The binder covers a mixed surface on the addiction module toxin RelE from Pseudomonadota: a polar, charged helix, strands bearing aromatic and aliphatic side chains, and the neighbouring loops. The binder is an antibody Fv. Every structure and binding effect here is computed, and none is measured.

Target: MKVFWTRDAQQDRLDIWEYLASENPGAAAHMDILFSTTAARLRSFPMMGKPGRIPGTRELIPHESYRLVYQIEADVLWVLALVHTSRMWPPLGDDQRHQQ

Starting binder: VH: QVQLVESGGGVVRPGRSLRLSCAASGFTISNYKMNWVRQAPGKGLEWVAYIRARLLTAYYRDSVKGRFTISRDDSKNTLYLQMNSLRTEDTAVYYCARGIDSPTPELWDQGAMEVWGLGTTVTVSS VL: DIVMTQSPLSLSVTPGEPASISCRSSQSLLTQAGEIALDWYLQKPGHSPQLLIYLASKRASGVPDRFSGSGSGTEYTLKISRVEAEDVGVYYCMQSLRVPYTFGQGTKLEIK

The two are predicted to dock like this:
Amino acid sequence: MKVFWTRDAQQDRLDIWEYLASENPGAAAHMDILFSTTAARLRSFPMMGKPGRIPGTRELIPHESYRLVYQIEADVLWVLALVHTSRMWPPLGDDQRHQQ
Amino acid sequence: QVQLVESGGGVVRPGRSLRLSCAASGFTISNYKMNWVRQAPGKGLEWVAYIRARLLTAYYRDSVKGRFTISRDDSKNTLYLQMNSLRTEDTAVYYCARGIDSPTPELWDQGAMEVWGLGTTVTVSS
Amino acid sequence: DIVMTQSPLSLSVTPGEPASISCRSSQSLLTQAGEIALDWYLQKPGHSPQLLIYLASKRASGVPDRFSGSGSGTEYTLKISRVEAEDVGVYYCMQSLRVPYTFGQGTKLEIK
């Protein structure tokens, strides 16, 4: 399975790096390695995430603070976004209602 | 017929707030990348922000981060720009613009702006 | 930020003659998918901008075939094979590879 990052997901990754690095460059580096490692696991286990809020997407949480949103299209896995878990809009609540 | 109509512009003093609206018709706004682009009097075009298709993640130029918020109300098919702490350099015509049709995830990233509104004028002066 | 530089900034053309506008980027605009994230707009006097060319070379819907785009690396060109009166306005290139999206300064096209 090939794993690509959309331009928006690459921008999310950069924004997270810049946010964390302003406080702690070591934390920024560790988080970025975690995103990279998670993407590598998805190459072998593309279904390890759960069905996402948006139809056709899947989600997983590589770190308690960030959600990785992805979609499988043909034989390519697209990372679509990295989203902070505490800043989620209400629709995560719909998933929580059904799961909780 | 595909159409975008901006409203909410006006004349305000520095430090005040305005909310711009962009009403969309002929298409479902949540399926498209939606942008705000501004043009200061006698100047060129300047991209301000966009909100992603299908997601609520938004991106901003540095000079407006923390002051402006782009948002979308899918039930009203309307895009918004909340502008706080306005400065004289924010004076411009503000256009909303819809991205190109993007049926696949790769194409969701398309930055080209295919449909434009007529613009609404914001003047920030003391 | 990716800087976009247009030349010329002003162009005066006799109707029926060709025109060429250049755009240079401070870095490559090639996407991971192998496309070029470079778009061209025309703003006619008193009007909103309109999309002419996207992905460097693809014409937007309704755009006449006298408009063509090309380029690679960091240099891009918009060509008009035969300028008509309705082509008057300001032409902008824009990159959409990285946030913030950035426009060139604009090229004003006038009829002699």
């Amino acid at each position: 399975m090939k794993v690509f990052w959309t331009r928006d997901a690459q921008q999310d990754r950069l924004d997270i790096w810049e946010y964390l690095a302003s406080e702690n460059p070591g934390a920024a580096a560790h988080m970025d390695i975690l995103f990279s490692t998670t993407a590598a696991r998805l190459r072998s286990f593309p279904m390890m995430g759960k069905p996402g809020r948006i139809p056709g997407t899947r989600e997983l949480i590589p770190h308690e603070s960030y959600r990785l949103v992805y979609q499988i299209e043909a034989d390519v896995l697209w990372v679509l976004a990295l989203v902070h878990t505490s800043r989620m809009w209400p629709p995560l609540g719909d998933d929580q209602r059904h799961q909780q | 017929q595909v159409q975008l109509v901006e409203s909410g512009g006006g004349v305000v003093r520095p430090g005040r707030s305005l909310r711009l609206s962009c009403a969309a018709s002929g298409f479902t706004i949540s399926n498209y990348k939606m942008n705000w682009v501004r043009q200061a009097p006698g100047k060129g075009l300047e991209w301000v922000a966009y909100i992603r298709a299908r997601l609520l993640t938004a991106y901003y130029r540095d000079s407006v981060k923390g002051r402006f918020t782009i948002s979308r109300d899918d039930s009203k098919n309307t895009l918004y720009l909340q502008m706080n702490s306005l400065r004289t350099e924010d004076t411009a015509v503000y256009y909303c613009a819809r991205g190109i049709d993007s049926p696949t995830p790769e194409l969701w990233d398309q930055g080209a702006m295919e449909v434009w509104g007529l613009g609404t004028t914001v003047t920030v002066s003391s | 930020d990716i800087v976009m530089t247009q030349s010329p900034l002003s162009l005066s053309v006799t109707p029926g003659e060709p025109a060429s506008i250049s755009c240079r980027s401070s870095q490559s605009l090639l996407t991971q998918a192998g496309e070029i994230a470079l778009d061209w707009y025309l703003q006619k006097p008193g009007h909103s901008p309109q999309l002419l060319i996207y992905l460097a070379s693809k014409r937007a819907s309704g755009v006449p075939d006298r408009f063509s785009g090309s380029g690679s690396g960091t240099e891009y060109t918009l060509k008009i094979s035969r300028v008509e009166a309705e082509d008057v306005g300001v032409y902008y290139c824009m990159q959409s590879l990285r946030v913030p999206y950035t426009f060139g300064q604009g090229t004003k096209l006038e009829i002699k």

Numbering runs sequentially along each chain. Binder residues are marked VH or VL, and unmarked residues belong to RelE. Each step is compared with the baseline, the best design so far.

## Step 1

VH Y59V replaces a tyrosine that lies against Q11 and hydrogen-bonds to D12, while VL V99W replaces a valine touching Q11. In silico, the pair should leave affinity about the same, so the baseline stays. VH V59 has no stable contact, whereas VL W99 hydrogen-bonds to Q11 and reaches D15, and VH R19 and VH S71 pick up D94. Gains may offset losses.

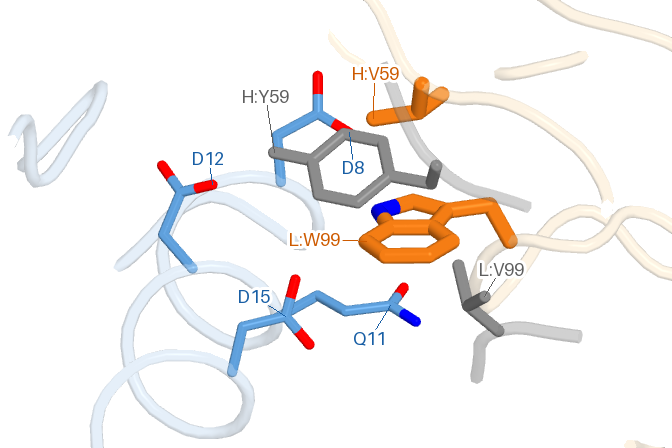
VL V99W and VH Y59V near D8, Q11, D12 and D15, with old side chains gray, new ones orange and target residues blue. Dashes in these pictures mark polar contacts in a single prediction; some don't hold up in repeat predictions, and the text doesn't count them.

## Step 2

VH Y59L changes the same tyrosine, VH P105A a proline against Q71, E73 and W78, and VL S96Y a serine whose backbone hydrogen-bonds to R7. This variant is predicted to engage RelE about as strongly as the baseline and is set aside. Both smaller VH side chains only graze the target, but VL Y96 leans on R7 and VH W108 on W78, perhaps compensating.

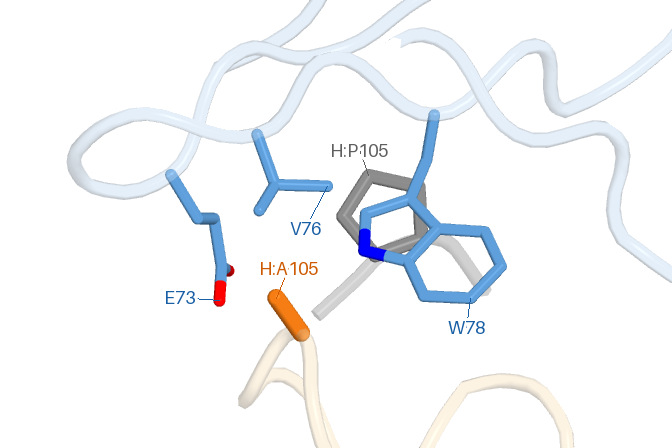
VH P105A near E73, V76 and W78, with the old binder laid onto the new pose.

## Step 3

VH R52Y replaces an arginine that forms salt bridges with D8 and D12 and hydrogen-bonds to the L80 backbone. VH T57E replaces a threonine grazing D12. Predicted association is strongly disfavored relative to the baseline, and both are dropped. No reliable pose emerges. A rigid ring may fit poorly here, and glutamate may repel the acidic helix.

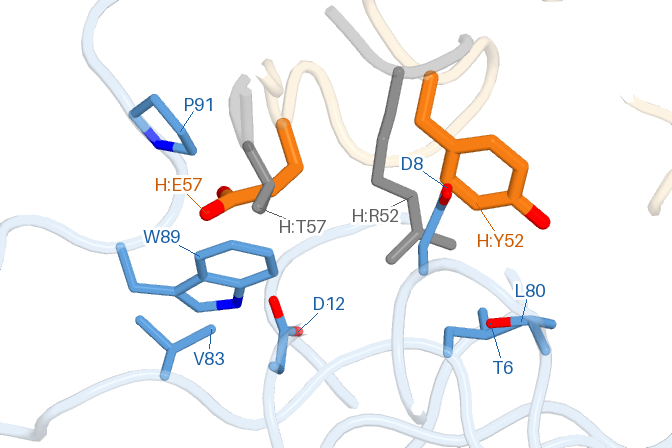
VH R52Y and VH T57E with D8, D12, L80 and W89.

## Step 4

VH L56G removes a side chain with no lasting target contact, and VL V99I enlarges the valine against Q11. Modelled binding improves, and both mutations enter the baseline. VH G56 brushes P91, VL I99 stays on Q11, and VH R54 gains a hydrogen bond to Q71. Glycine may let CDR-H2 settle, or isoleucine may fit more snugly; their effects are not separated.

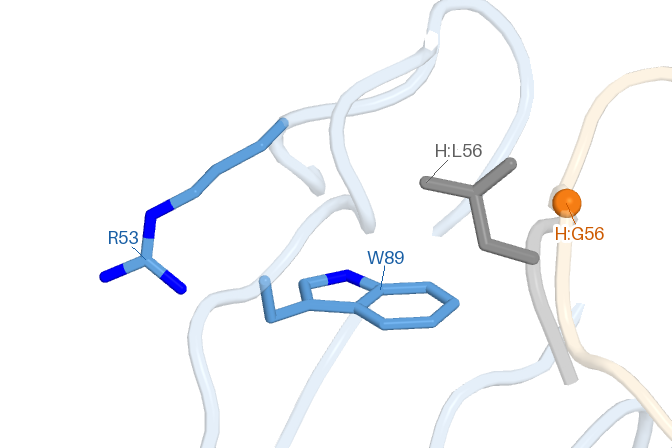
VH L56G with R53 and W89.

## Step 5

VL S96W replaces the serine whose backbone bonds to R7. By computation, it neither helps nor hurts binding, and it is not kept. The indole rests against R7, but the backbone bond and a salt bridge from VH D109 to R7 disappear, apparently an even trade.

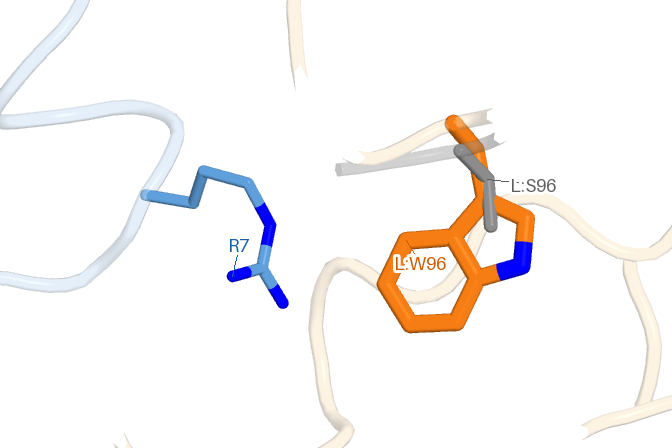
VL S96W beside R7.

## Step 6

VH R54S replaces an arginine hydrogen-bonded to Q71 and the P55 backbone. VH L55F replaces a leucine nestled against I54, L80 and W89. Predicted affinity is flat, and the baseline stands. In a shifted pose, VH S54 makes only faint contacts, while VH F55 adds V69 and A81. Wider hydrophobic contact may balance the lost bonds.

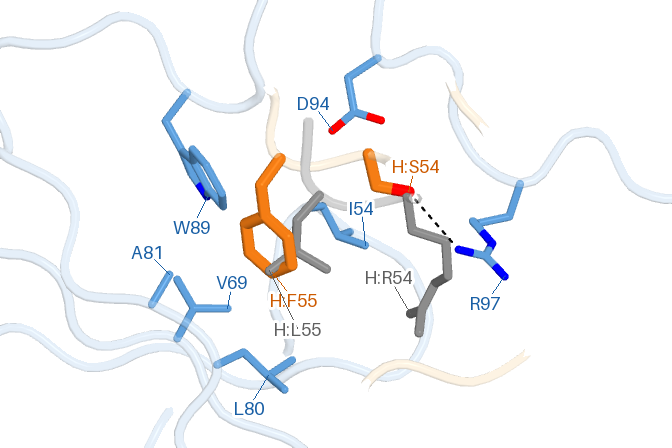
VH L55F and VH R54S with I54, V69, L80, A81 and W89.

## Step 7

VH Y59Q removes the ring that covers D8, Q11 and D12 and hydrogen-bonds to D12. In silico, this should not alter affinity, so tyrosine stays. Glutamine bonds to D15 instead, and VL Q32 gains a bond to Q10. This polar helix seems to offer alternative partners of similar value.

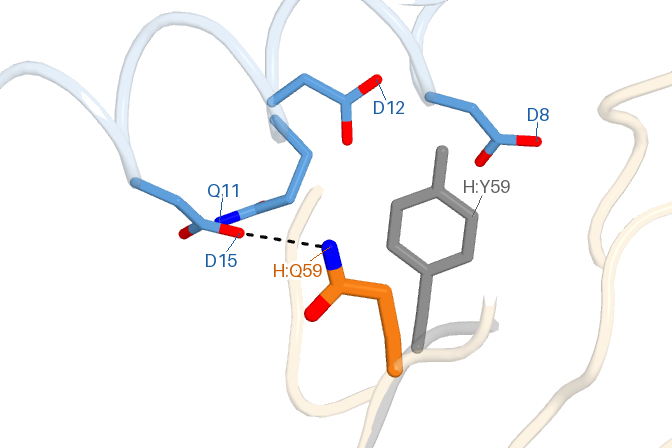
VH Y59Q near D8, Q11, D12 and D15.

## Step 8

VH R52Y replaces the arginine bonded to D8 and the L80 backbone, VH W108R a tryptophan on L80, and VL I99F the isoleucine on Q11. The variant is expected to engage RelE less strongly than the baseline and is discarded. The pose moves, and VH Y52 scarcely reaches D8 or L80, although VH R108 forms a salt bridge with E73 and VL F99 meets D8 and Q11. Losing the bonds at VH 52 is a plausible cause, though not an isolated one.

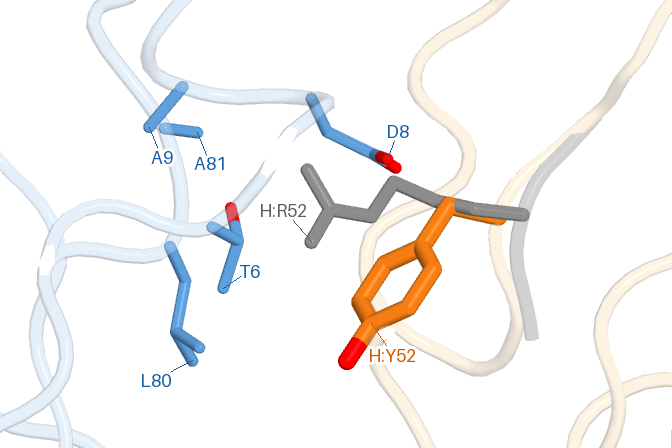
VH R52Y near T6, D8 and L80.

## Step 9

VH W108R alone removes the indole from L80. Computed association is on par with the baseline, which is retained. The binder shifts, leaving the arginine without a steady partner. VH P105 loses E73 and W78, while VH L107 takes up W78, so CDR-H3 may absorb the change by rearranging its contacts.

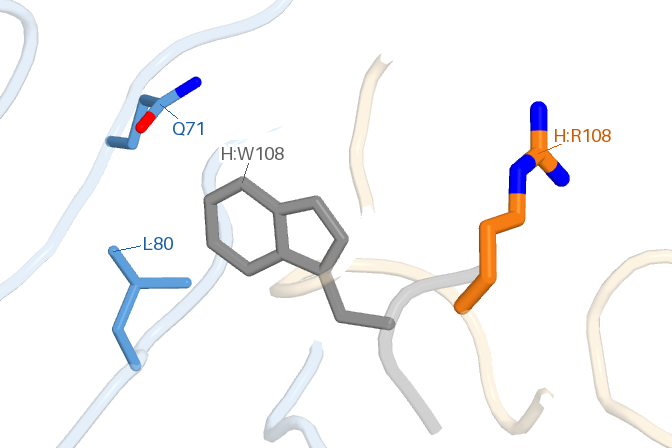
VH W108R with Q71 and L80.

## Step 10

VH L55Y replaces the leucine on I54, L80 and W89, alongside VH W108R at the L80 contact and VL I99V at the Q11 contact. Predicted binding remains comparable, and none is carried forward. In an altered pose, VH Y55 lies against I54, A81 and W89, VH R108 skims Q71, and VL V99 adds a backbone bond to Q11. New hydrogen bonds from VH G56 and VH T57 to R87 may make up for those lost to Q71 and R7.

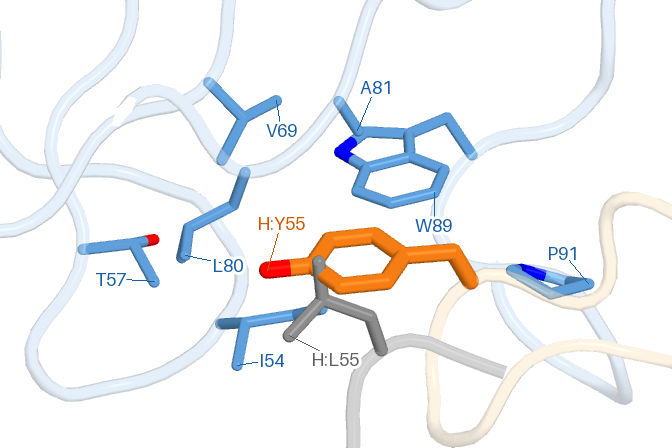
VH L55Y among I54, L80, A81 and W89.

## Step 11

VH R52Y, VH R54Y and VH L55Y replace, respectively, the arginine holding D8 and L80, the arginine holding P55 and Q71, and the leucine on the hydrophobic patch. By computation, the combination badly hurts binding and is rejected. There is no dependable pose to read contacts from, but three rings may overcrowd one short loop.

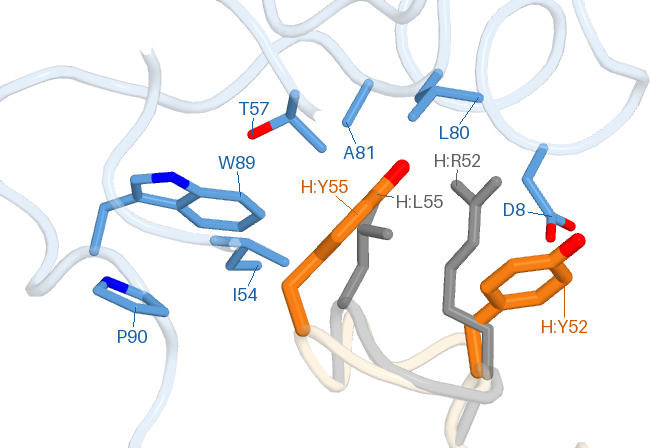
VH L55Y and VH R52Y near D8, I54, L80 and W89, with the variant laid onto the earlier design's pose.

## Step 12

VH R52N shortens and neutralizes the side chain that pairs with D8 and bonds to the L80 backbone. Predicted affinity goes up, giving a new baseline. The pose shifts, and asparagine hydrogen-bonds to D8. This single mutation earns the credit, yet the contacts alone do not explain it. A compact amide may satisfy D8 without the cost of confining and desolvating a long, charged side chain.

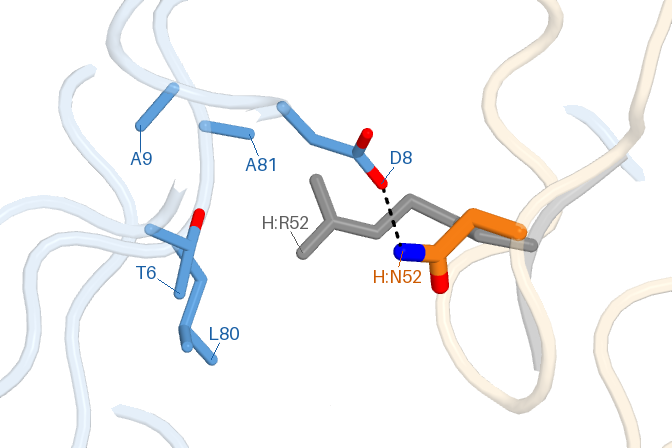
VH R52N near T6, D8 and L80.

## Step 13

VH N52R replaces the asparagine bonded to D8, VH R54E an arginine now just brushing I54, and VL S96G the serine whose backbone holds R7. Modelled association is heavily disfavored, so the baseline is unchanged. VH R52 forms salt bridges with D8 and D12, and the other two positions keep their contacts. However, the pose shifts, parting VH L55 from L80 and VH T57 from W89. Undoing step 12 probably contributes, and the charge reversal or the flexible glycine may add to the loss.

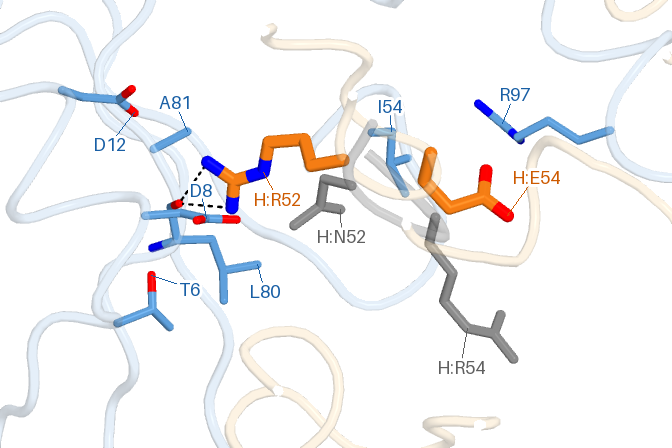
VH N52R and VH R54E with D8, D12, I54 and L80.

## Step 14

VH P105I replaces the proline on E73 and W78, VL Q32E a glutamine bonded to the W5 backbone, and VL L97A a leucine grazing R7. This variant is predicted to engage RelE more strongly, and all three join the baseline. As the pose adjusts, VH I105 contacts Q71, E73 and W78 and makes a backbone hydrogen bond to E73. VL E32 keeps the W5 bond and adds F4, while VL A97 still grazes R7. Elsewhere, VH Q110 bonds to R7 and VL A33 meets W78. Isoleucine supplies the backbone NH that proline lacks, a possible explanation, although the gain belongs to the trio.

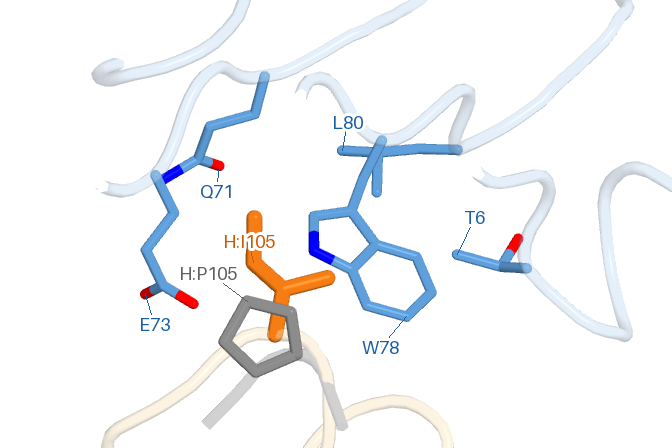
VH P105I near Q71, E73, W78 and L80.

## Step 15

VH R54A removes an arginine again bonded to Q71, and VH L55F replaces the leucine on I54, L80 and W89. Computed binding deteriorates sharply, and neither is kept. Alanine only brushes I54, while phenylalanine retains the leucine's partners and adds T57. The lost Q71 bond may matter, but a similar pair is neutral in step 6. The contacts do not explain the difference, which may reflect the changed baseline or alanine versus serine.

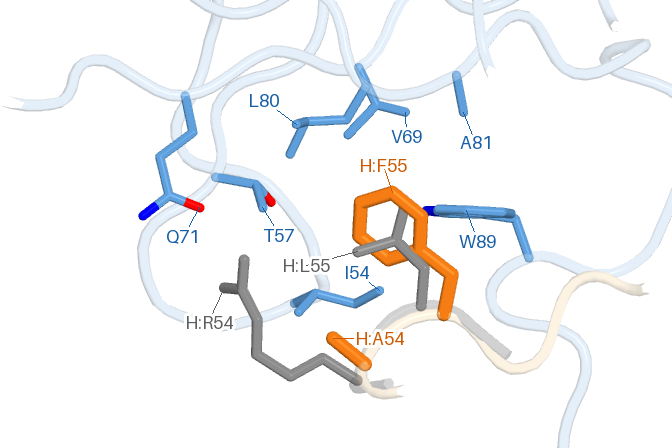
VH L55F and VH R54A with I54, T57, Q71, L80 and W89.

## What RelE wants from a binder

The best design comes from step 14 and is predicted to bind far better than the start. It carries VH R52N, VH L56G, VH P105I, VL Q32E, VL L97A and VL V99I.

Final binder: VH: QVQLVESGGGVVRPGRSLRLSCAASGFTISNYKMNWVRQAPGKGLEWVAYINARLGTAYYRDSVKGRFTISRDDSKNTLYLQMNSLRTEDTAVYYCARGIDSPTIELWDQGAMEVWGLGTTVTVSS VL: DIVMTQSPLSLSVTPGEPASISCRSSQSLLTEAGEIALDWYLQKPGHSPQLLIYLASKRASGVPDRFSGSGSGTEYTLKISRVEAEDVGVYYCMQSARIPYTFGQGTKLEIK

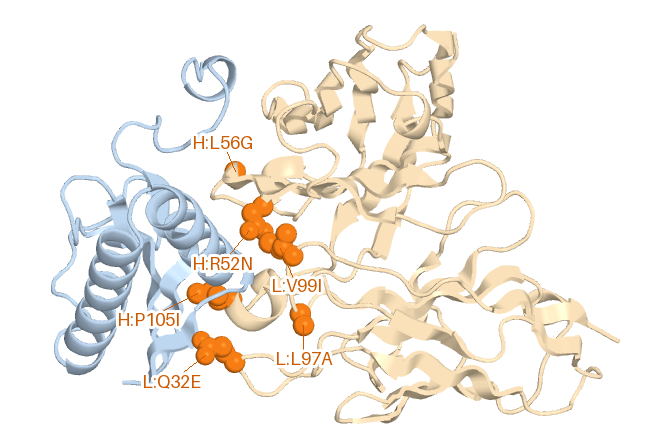
The final complex, with RelE pale blue, the binder pale orange and side chains that differ from the start as orange spheres.

Along the helix, the predictions favor hydrogen-bonding partners: VH Y50 and a compact asparagine at VH 52 for D8, and VH D109, VH Q110 and the VL S96 backbone for R7. VH Y59 and VL I99 cover Q11, though VH 59 also accepts glutamine.

On the strands and loops, they favor aliphatic side chains, with VH L55 on I54, L80 and W89 and VH I105 on W78, its backbone bonded to E73. VH R54 bonds to Q71, and VL E32 to the W5 backbone. Small residues suffice at VH 56 and VL 97.

The predictions argue against tyrosine at VH 52, which appears only in losing combinations, and against restoring arginine there for its salt bridges. They also suggest caution in replacing VH R54, although it is never changed alone. No variant with an added aromatic ring improves predicted binding, even when it makes more contacts.